# Interface replacements in a minibinder against a bacterial DUF86 domain-containing protein

The target was a bacterial DUF86 domain-containing protein, or possibly one domain of it.

Target sequence: MINGVILNKFSVMDEILTELKSLGQITTAQLDQDWKVRRAIERNLQILTEIVTDVCQRLISLSKQSPATTGADAINRCVAIGALSSPEPYRKMIQFRNFIVHRYEKVDTAILVEIINRRLSDFEAFREEISRYVYRMENT

Starting binder sequence: HKHYSKAALASAQALIEEARRLMKIVDDEGSKKAEKKLEKVLAALQNHPARGSRPTANMIGKIEWFLGFVKDDQ

Predicted starting complex, target first:
């Protein structure tokens, strides 16, 4: 196995994605009326985006490169080493993280609804591409 | 250097609130009419005198993300 840290992070990602998918399709009104569900979504999406960044930096380190300076750089380098096939949609994940982690502004409800209803598959695609890359590295 | 008049900030805030309302309509209804209006609001914010203010810049980024536009900001 190349890295148990990546596998542990993907176990957490899988649990979070299962929980978020269990919400089904949601509306902006539902989140505006339920601050507890809204906060759970915000926290879980923050963790997902942190996992994406951490995994990319780990692969860059394993490729004997210096750490990426930004999240977008980390994504681009993972494309360059063949771990990801394209910079999108993964660069949008980094942009989304900026909307979640702004300490003085709440994330707009419409952004959260868009991710839950339409964008969770981007995290699944990330996991699949990285898993294939790690498998290839272990079998060479 | 980043001094904005009260009128410019109020005008930008009105566009920001309109963008929030339109994004909810797009999410909940899938309205192509609301999408087109949101594109016009984006253009108005991008050309606004207060576009460099933190609330305006943040909303520009949110709308661009929401509509799926790719920013060239490597």

All structures were predicted, and every change in binding was computed from those structures rather than measured.

## The aromatic face of helix 3

The first mutant, with leucine in place of Trp65 on the binder's helix 3, was predicted to weaken binding greatly. The tryptophan had lain against target Lys92, Phe96, Phe99, Ile111, Glu114 and Ile115 and formed a hydrogen bond to the Lys92 backbone. The mutant could not be placed reliably on the target, suggesting that the starting design depended on this broad contact.

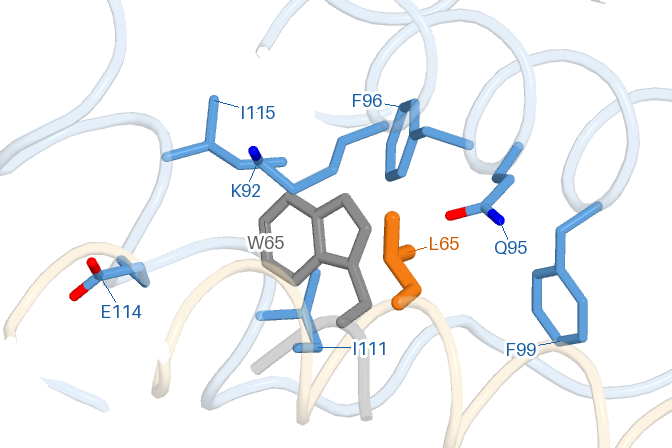
Leucine (orange) in place of binder Trp65 (gray), with target residues including Lys92, Phe96, Phe99 and Ile111 in blue. Here and below, any dashes link polar atoms that lie close in one sampled model; the text follows the consensus of the predictions, so the two can differ.

Histidine in place of the neighbouring Phe66 also weakened predicted binding sharply. Phenylalanine had covered target Ala110, Ile111 and Glu114, whereas the histidine mutant gave no dependable bound structure. A smaller, more polar ring was probably a poor partner for the alanine and isoleucine.

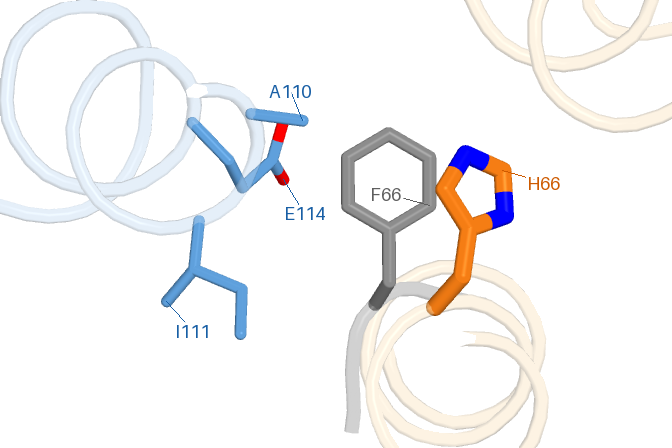
Histidine in place of binder Phe66, beside target Ala110, Ile111 and Glu114.

## The aspartates of helix 1 and the surface around position 65

On binder helix 1, leucine in place of Asp28 was predicted to weaken binding relative to the starting design. The aspartate had rested against target Thr27 and Thr28, hydrogen bonding to both the backbone and side chain of Thr28. Leucine's side chain cannot form such bonds, which may explain why the mutant's position on the target was uncertain.

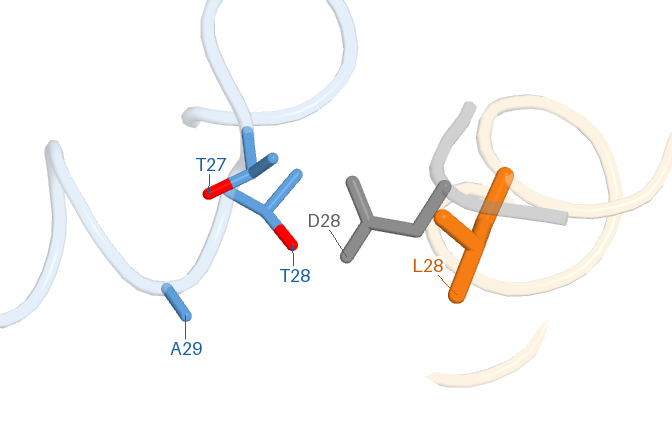
Leucine in place of binder Asp28, near target Thr27, Thr28 and Ala29.

Alanine in place of binder Asp27 was predicted to strengthen binding, and this mutant became the best design so far. The aspartate had touched target Thr28, Ala110 and Val113, but its negative charge lay close to that of Glu114. Alanine kept the contacts with Ala110 and Val113, and its backbone formed a hydrogen bond to target Arg118. Elsewhere, binder Met23 reached target Ile111 and binder Asp73 paired with target Arg119, although the binder's Trp65 and Phe66 lost touch with Glu114 and Ala110, respectively. Relief of charge repulsion was a likely source of the gain.

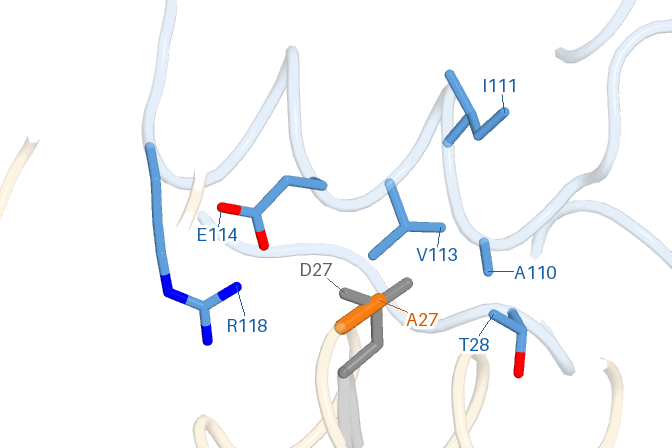
Alanine in place of binder Asp27, with target Ala110, Val113, Glu114 and Arg118.

With Ala27 carried forward, leucine in place of Trp65 was tried again, and this time it strengthened predicted binding and was retained. Leucine gave up the hydrogen bond to target Lys92 and the contact with Ile115, but kept Phe96, Phe99 and Ile111 and added Gln95. Binder Asn58 now met target Glu105, and binder Lys62 bonded to the backbone of target Lys106, while the Asp73 salt bridge disappeared. Only position 27 distinguished this mutant from the first. Perhaps, with the repulsion removed, the binder no longer needed the large ring and could settle toward the target's loop.

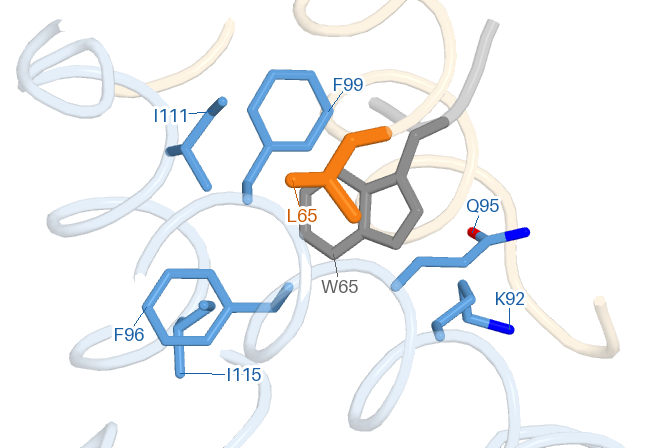
Leucine in place of Trp65 in the Ala27 binder, among target Gln95, Phe96, Phe99 and Ile111.

A large loss of predicted binding followed from lysine in place of binder Asp28. The lysine found no lasting partner, so the hydrogen bonds to target Thr28 vanished, and binder Ala27 also parted from target Val113. Together with the leucine result at position 28, this suggested that the threonine site favored a short hydrogen-bond acceptor.

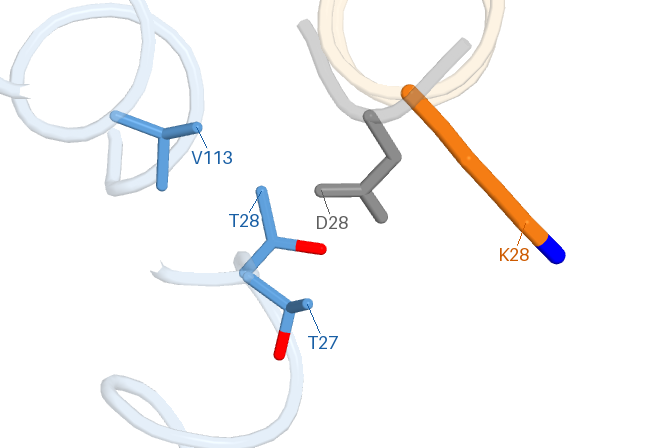
Lysine in place of binder Asp28, with target Thr27, Thr28 and Val113.

Tyrosine in place of binder Leu65 was predicted to weaken binding. It kept all of leucine's partners and also touched target Lys92, hydrogen bonding to its backbone. However, binder Asn58 lost target Glu105, and binder Lys62 lost its bonds to target Lys106 and Asp108. The bulkier ring may have gained local contact at the expense of the fit along that loop. Leucine stayed.

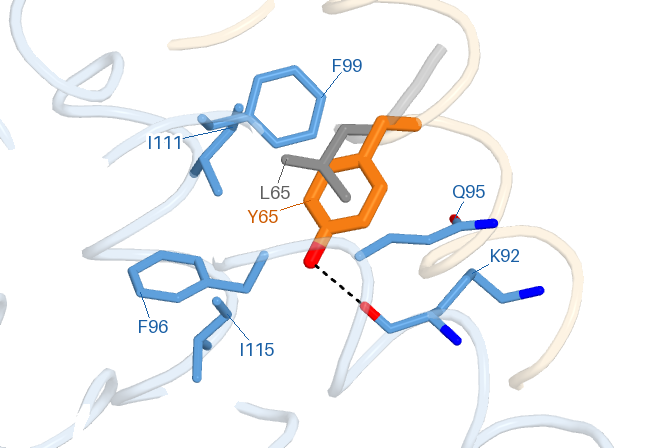
Tyrosine in place of binder Leu65, among target Lys92, Gln95, Phe96 and Phe99.

## The polar rim and the patch around target Ile111

The next mutant combined lysine in place of Met59 with serine in place of Asp73, both on helix 3, and was predicted to strengthen binding greatly. Methionine had only grazed target Asp108, whereas lysine formed a salt bridge with it, and binder Arg20 and Lys62 gave up theirs. Asp73 had held no stable contact, but serine hydrogen bonded to target Glu114 and Arg119 and lay against Arg118. A small, neutral hydroxyl group plausibly suited this area of mixed charge. Neither replacement was tested alone, so the credit could not be divided, and both entered the best design so far.

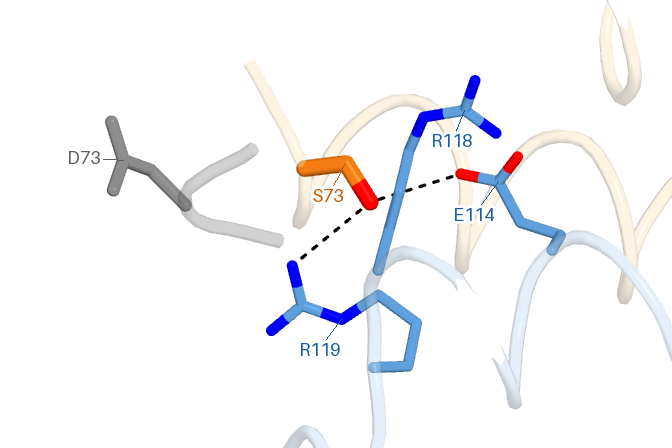
Serine in place of binder Asp73, with target Glu114, Arg118 and Arg119, and the previous binder superimposed on the new pose.

With asparagine in place of Phe69 on helix 3, predicted binding became much weaker. The phenyl ring had spanned target Lys92, Phe96, Ile111, Ile115 and Arg119, of which asparagine reached only Arg119. The short, polar amide presumably left the hydrophobic middle of the site poorly covered.

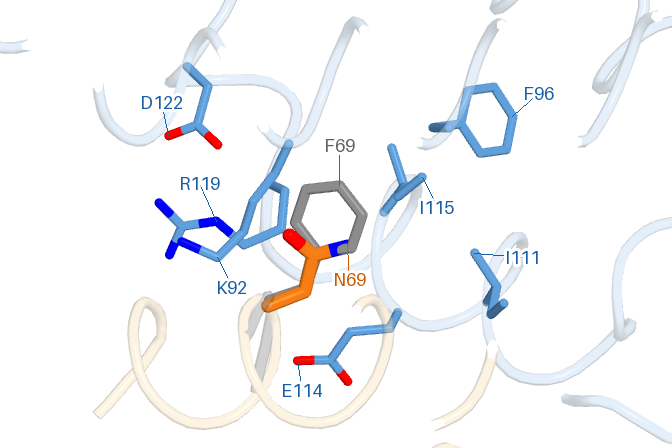
Asparagine in place of binder Phe69, facing target Lys92, Phe96, Ile111, Ile115 and Arg119.

Valine in place of Met23 on helix 1 was likewise predicted to weaken binding severely. Methionine had extended across target Asp108, Ala110 and Ile111, but valine touched only Ala110, and binder Ser73 lost its hydrogen bond to target Glu114. Since both side chains are hydrophobic, methionine's length and flexibility probably made the difference.

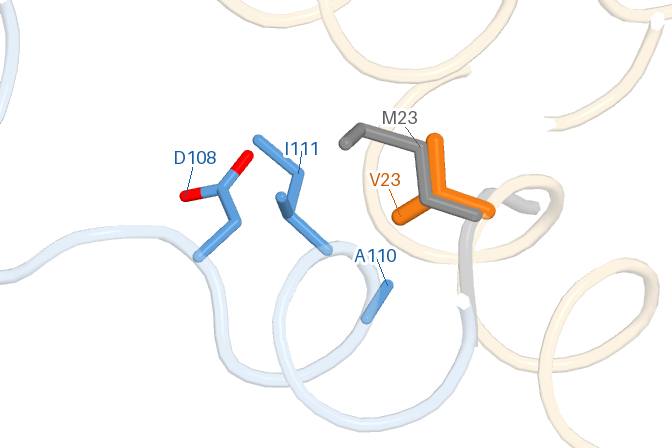
Valine in place of binder Met23, beside target Asp108, Ala110 and Ile111.

Tryptophan in place of Leu65, together with tyrosine in place of Ser73, greatly weakened predicted binding. Tryptophan regained the hydrogen bond to the target's Lys92 backbone and reached Ile111 and Ile115, while binder Phe69 lost those same isoleucines. Tyrosine lay against target Arg118 and Arg119 without serine's hydrogen bonds. Competition between the rings at 65 and 69, the missing polar bonds, or both could have been responsible.

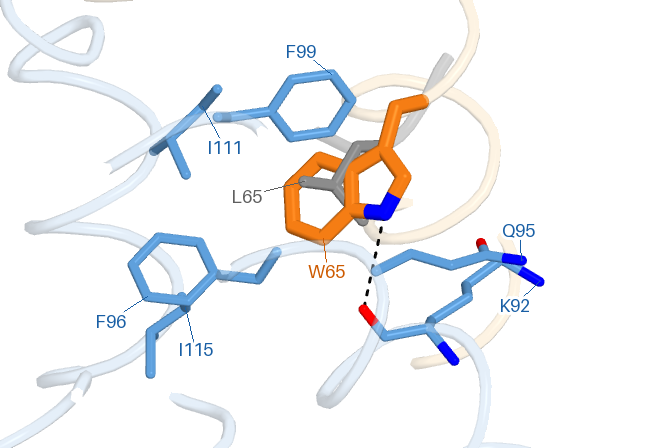
Tryptophan in place of binder Leu65, with target Lys92, Phe96, Phe99, Ile111 and Ile115.

## Helix 3 along the target's loop and adjoining helices

Tyrosine in place of binder Arg54 left predicted binding essentially unchanged and was not kept. Arginine had only brushed target Glu105, and tyrosine made similarly faint contact with His102 and Glu105. The position seemed too peripheral for either side chain to contribute much.

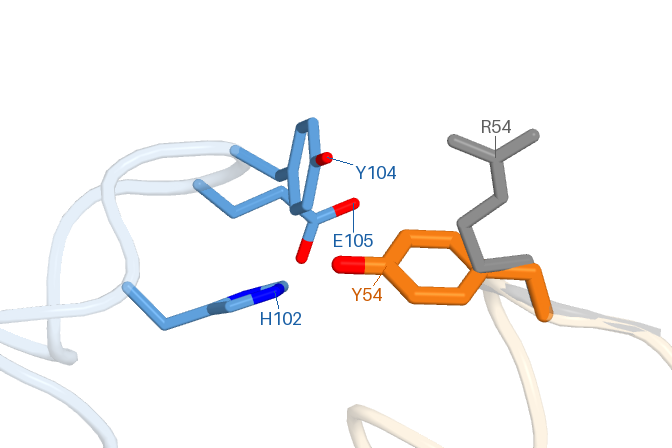
Tyrosine in place of binder Arg54, near target His102, Tyr104 and Glu105.

Isoleucine in place of binder Phe69 was predicted to weaken binding. It preserved contact with target Lys92, Ile115 and Arg119, and its backbone bonded to Arg119, but it did not reach Phe96 or Ile111. The loss was milder than with asparagine, consistent with a site that favored both hydrophobic character and the breadth of a ring.

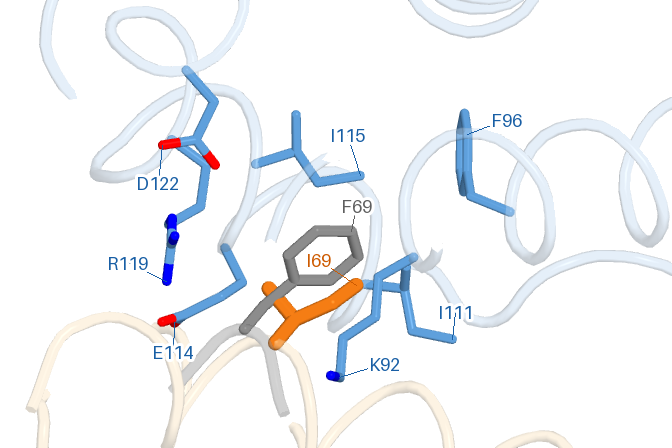
Isoleucine in place of binder Phe69, with target Lys92, Phe96, Ile111, Ile115 and Arg119.

A mutant carrying tyrosine in place of Lys62 and isoleucine in place of Leu65 had far weaker predicted binding. Lysine had touched target Phe99 while forming a salt bridge with Glu105 and a hydrogen bond to the Lys106 backbone. Tyrosine offered only packing, against Phe99, Val107 and Ile111. Isoleucine kept target Gln95, Phe96 and Phe99 but lost Lys92. The missing links to the loop and isoleucine's different branching were both plausible causes, and this mutant could not separate them.

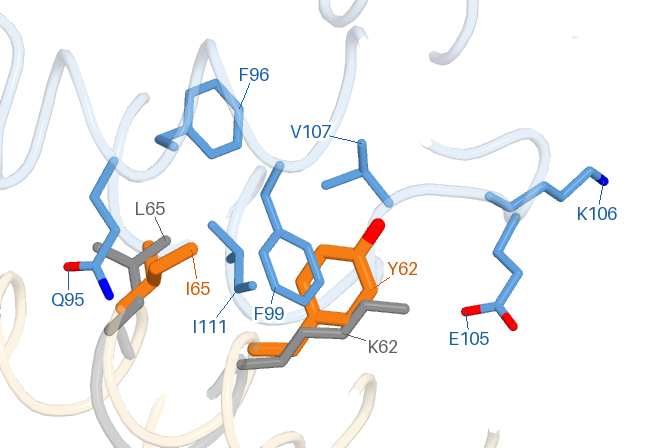
Tyrosine in place of binder Lys62 and isoleucine in place of Leu65, with target Phe96, Phe99, Glu105 and Lys106.

Predicted binding stayed about the same with arginine in place of binder Lys62. Arginine preserved the interactions with target Phe99, Glu105 and Lys106, adding a salt bridge to Asp108 and a hydrogen bond to the Glu105 backbone. Either long, positive side chain appeared to suit this acidic loop, although the contacts did not explain why the extra bonds brought no gain. Lysine was kept.

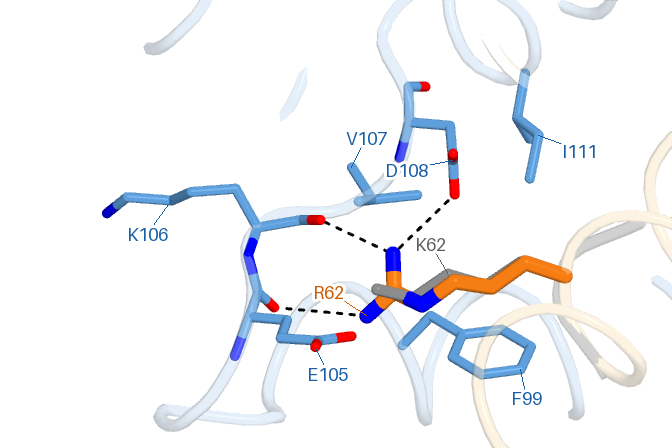
Arginine in place of binder Lys62, beside target Phe99, Glu105, Lys106 and Asp108.

Methionine in place of binder Phe66 was predicted to weaken binding. Both side chains touched target Ala110, Ile111 and Glu114, so their partners alone did not account for the result. Elsewhere, binder Met23 lost target Ala110, among other shifts. Given the histidine result, a rigid, nonpolar ring may have fitted this surface better than a flexible chain or a polar ring.

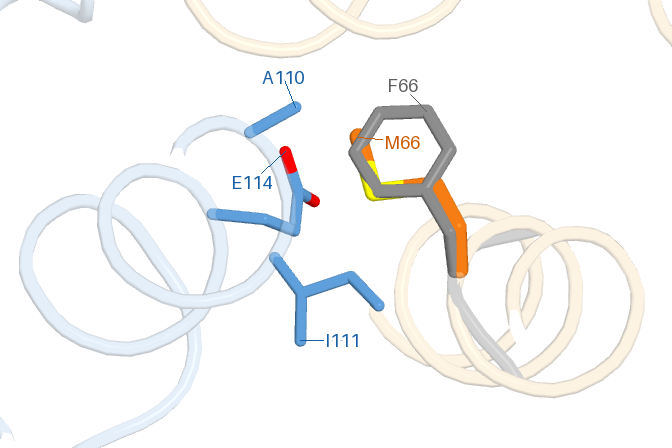
Methionine in place of binder Phe66, against target Ala110, Ile111 and Glu114.

## The interface as a whole

The best design overall carried alanine in place of Asp27, lysine in place of Met59, leucine in place of Trp65 and serine in place of Asp73. Its interface was modelled with confidence, and it was predicted to bind far more strongly than the starting design.

Final binder sequence: HKHYSKAALASAQALIEEARRLMKIVADEGSKKAEKKLEKVLAALQNHPARGSRPTANKIGKIELFLGFVKDSQ

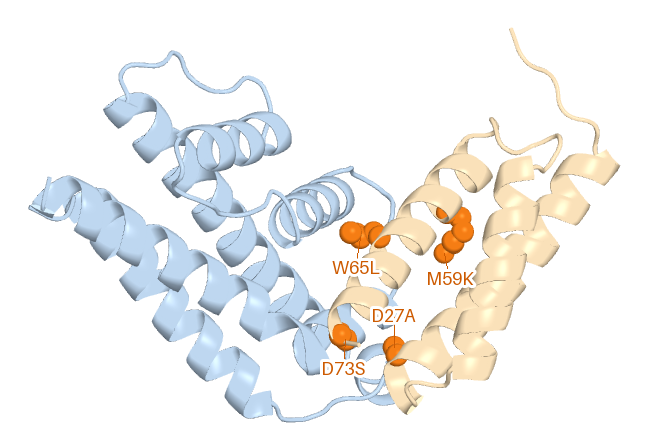
The final complex, with the target in pale blue, the binder in pale orange and the side chains that differ from the start as orange spheres.

The predictions favored a hydrophobic centre covering target Phe96, Phe99, Ala110, Ile111 and Ile115. On the binder, this meant phenylalanines at 66 and 69, a long methionine at 23 and, once Ala27 was present, leucine rather than an aromatic residue at 65. Around that centre, they favored binder Asp28 to hydrogen bond with target Thr28, and lysine or arginine at 62 to engage the target's acidic loop. Binder Lys59 and Ser73 were favored as a pair, the first facing target Asp108 and the second Glu114 and Arg119.

The predictions argued against a negative charge at binder position 27, shorter or more polar side chains at 23, 66 and 69, and loss of the hydrogen-bond acceptor at 28. Extra contacts at one residue did not ensure stronger predicted binding, particularly when its neighbours lost their own.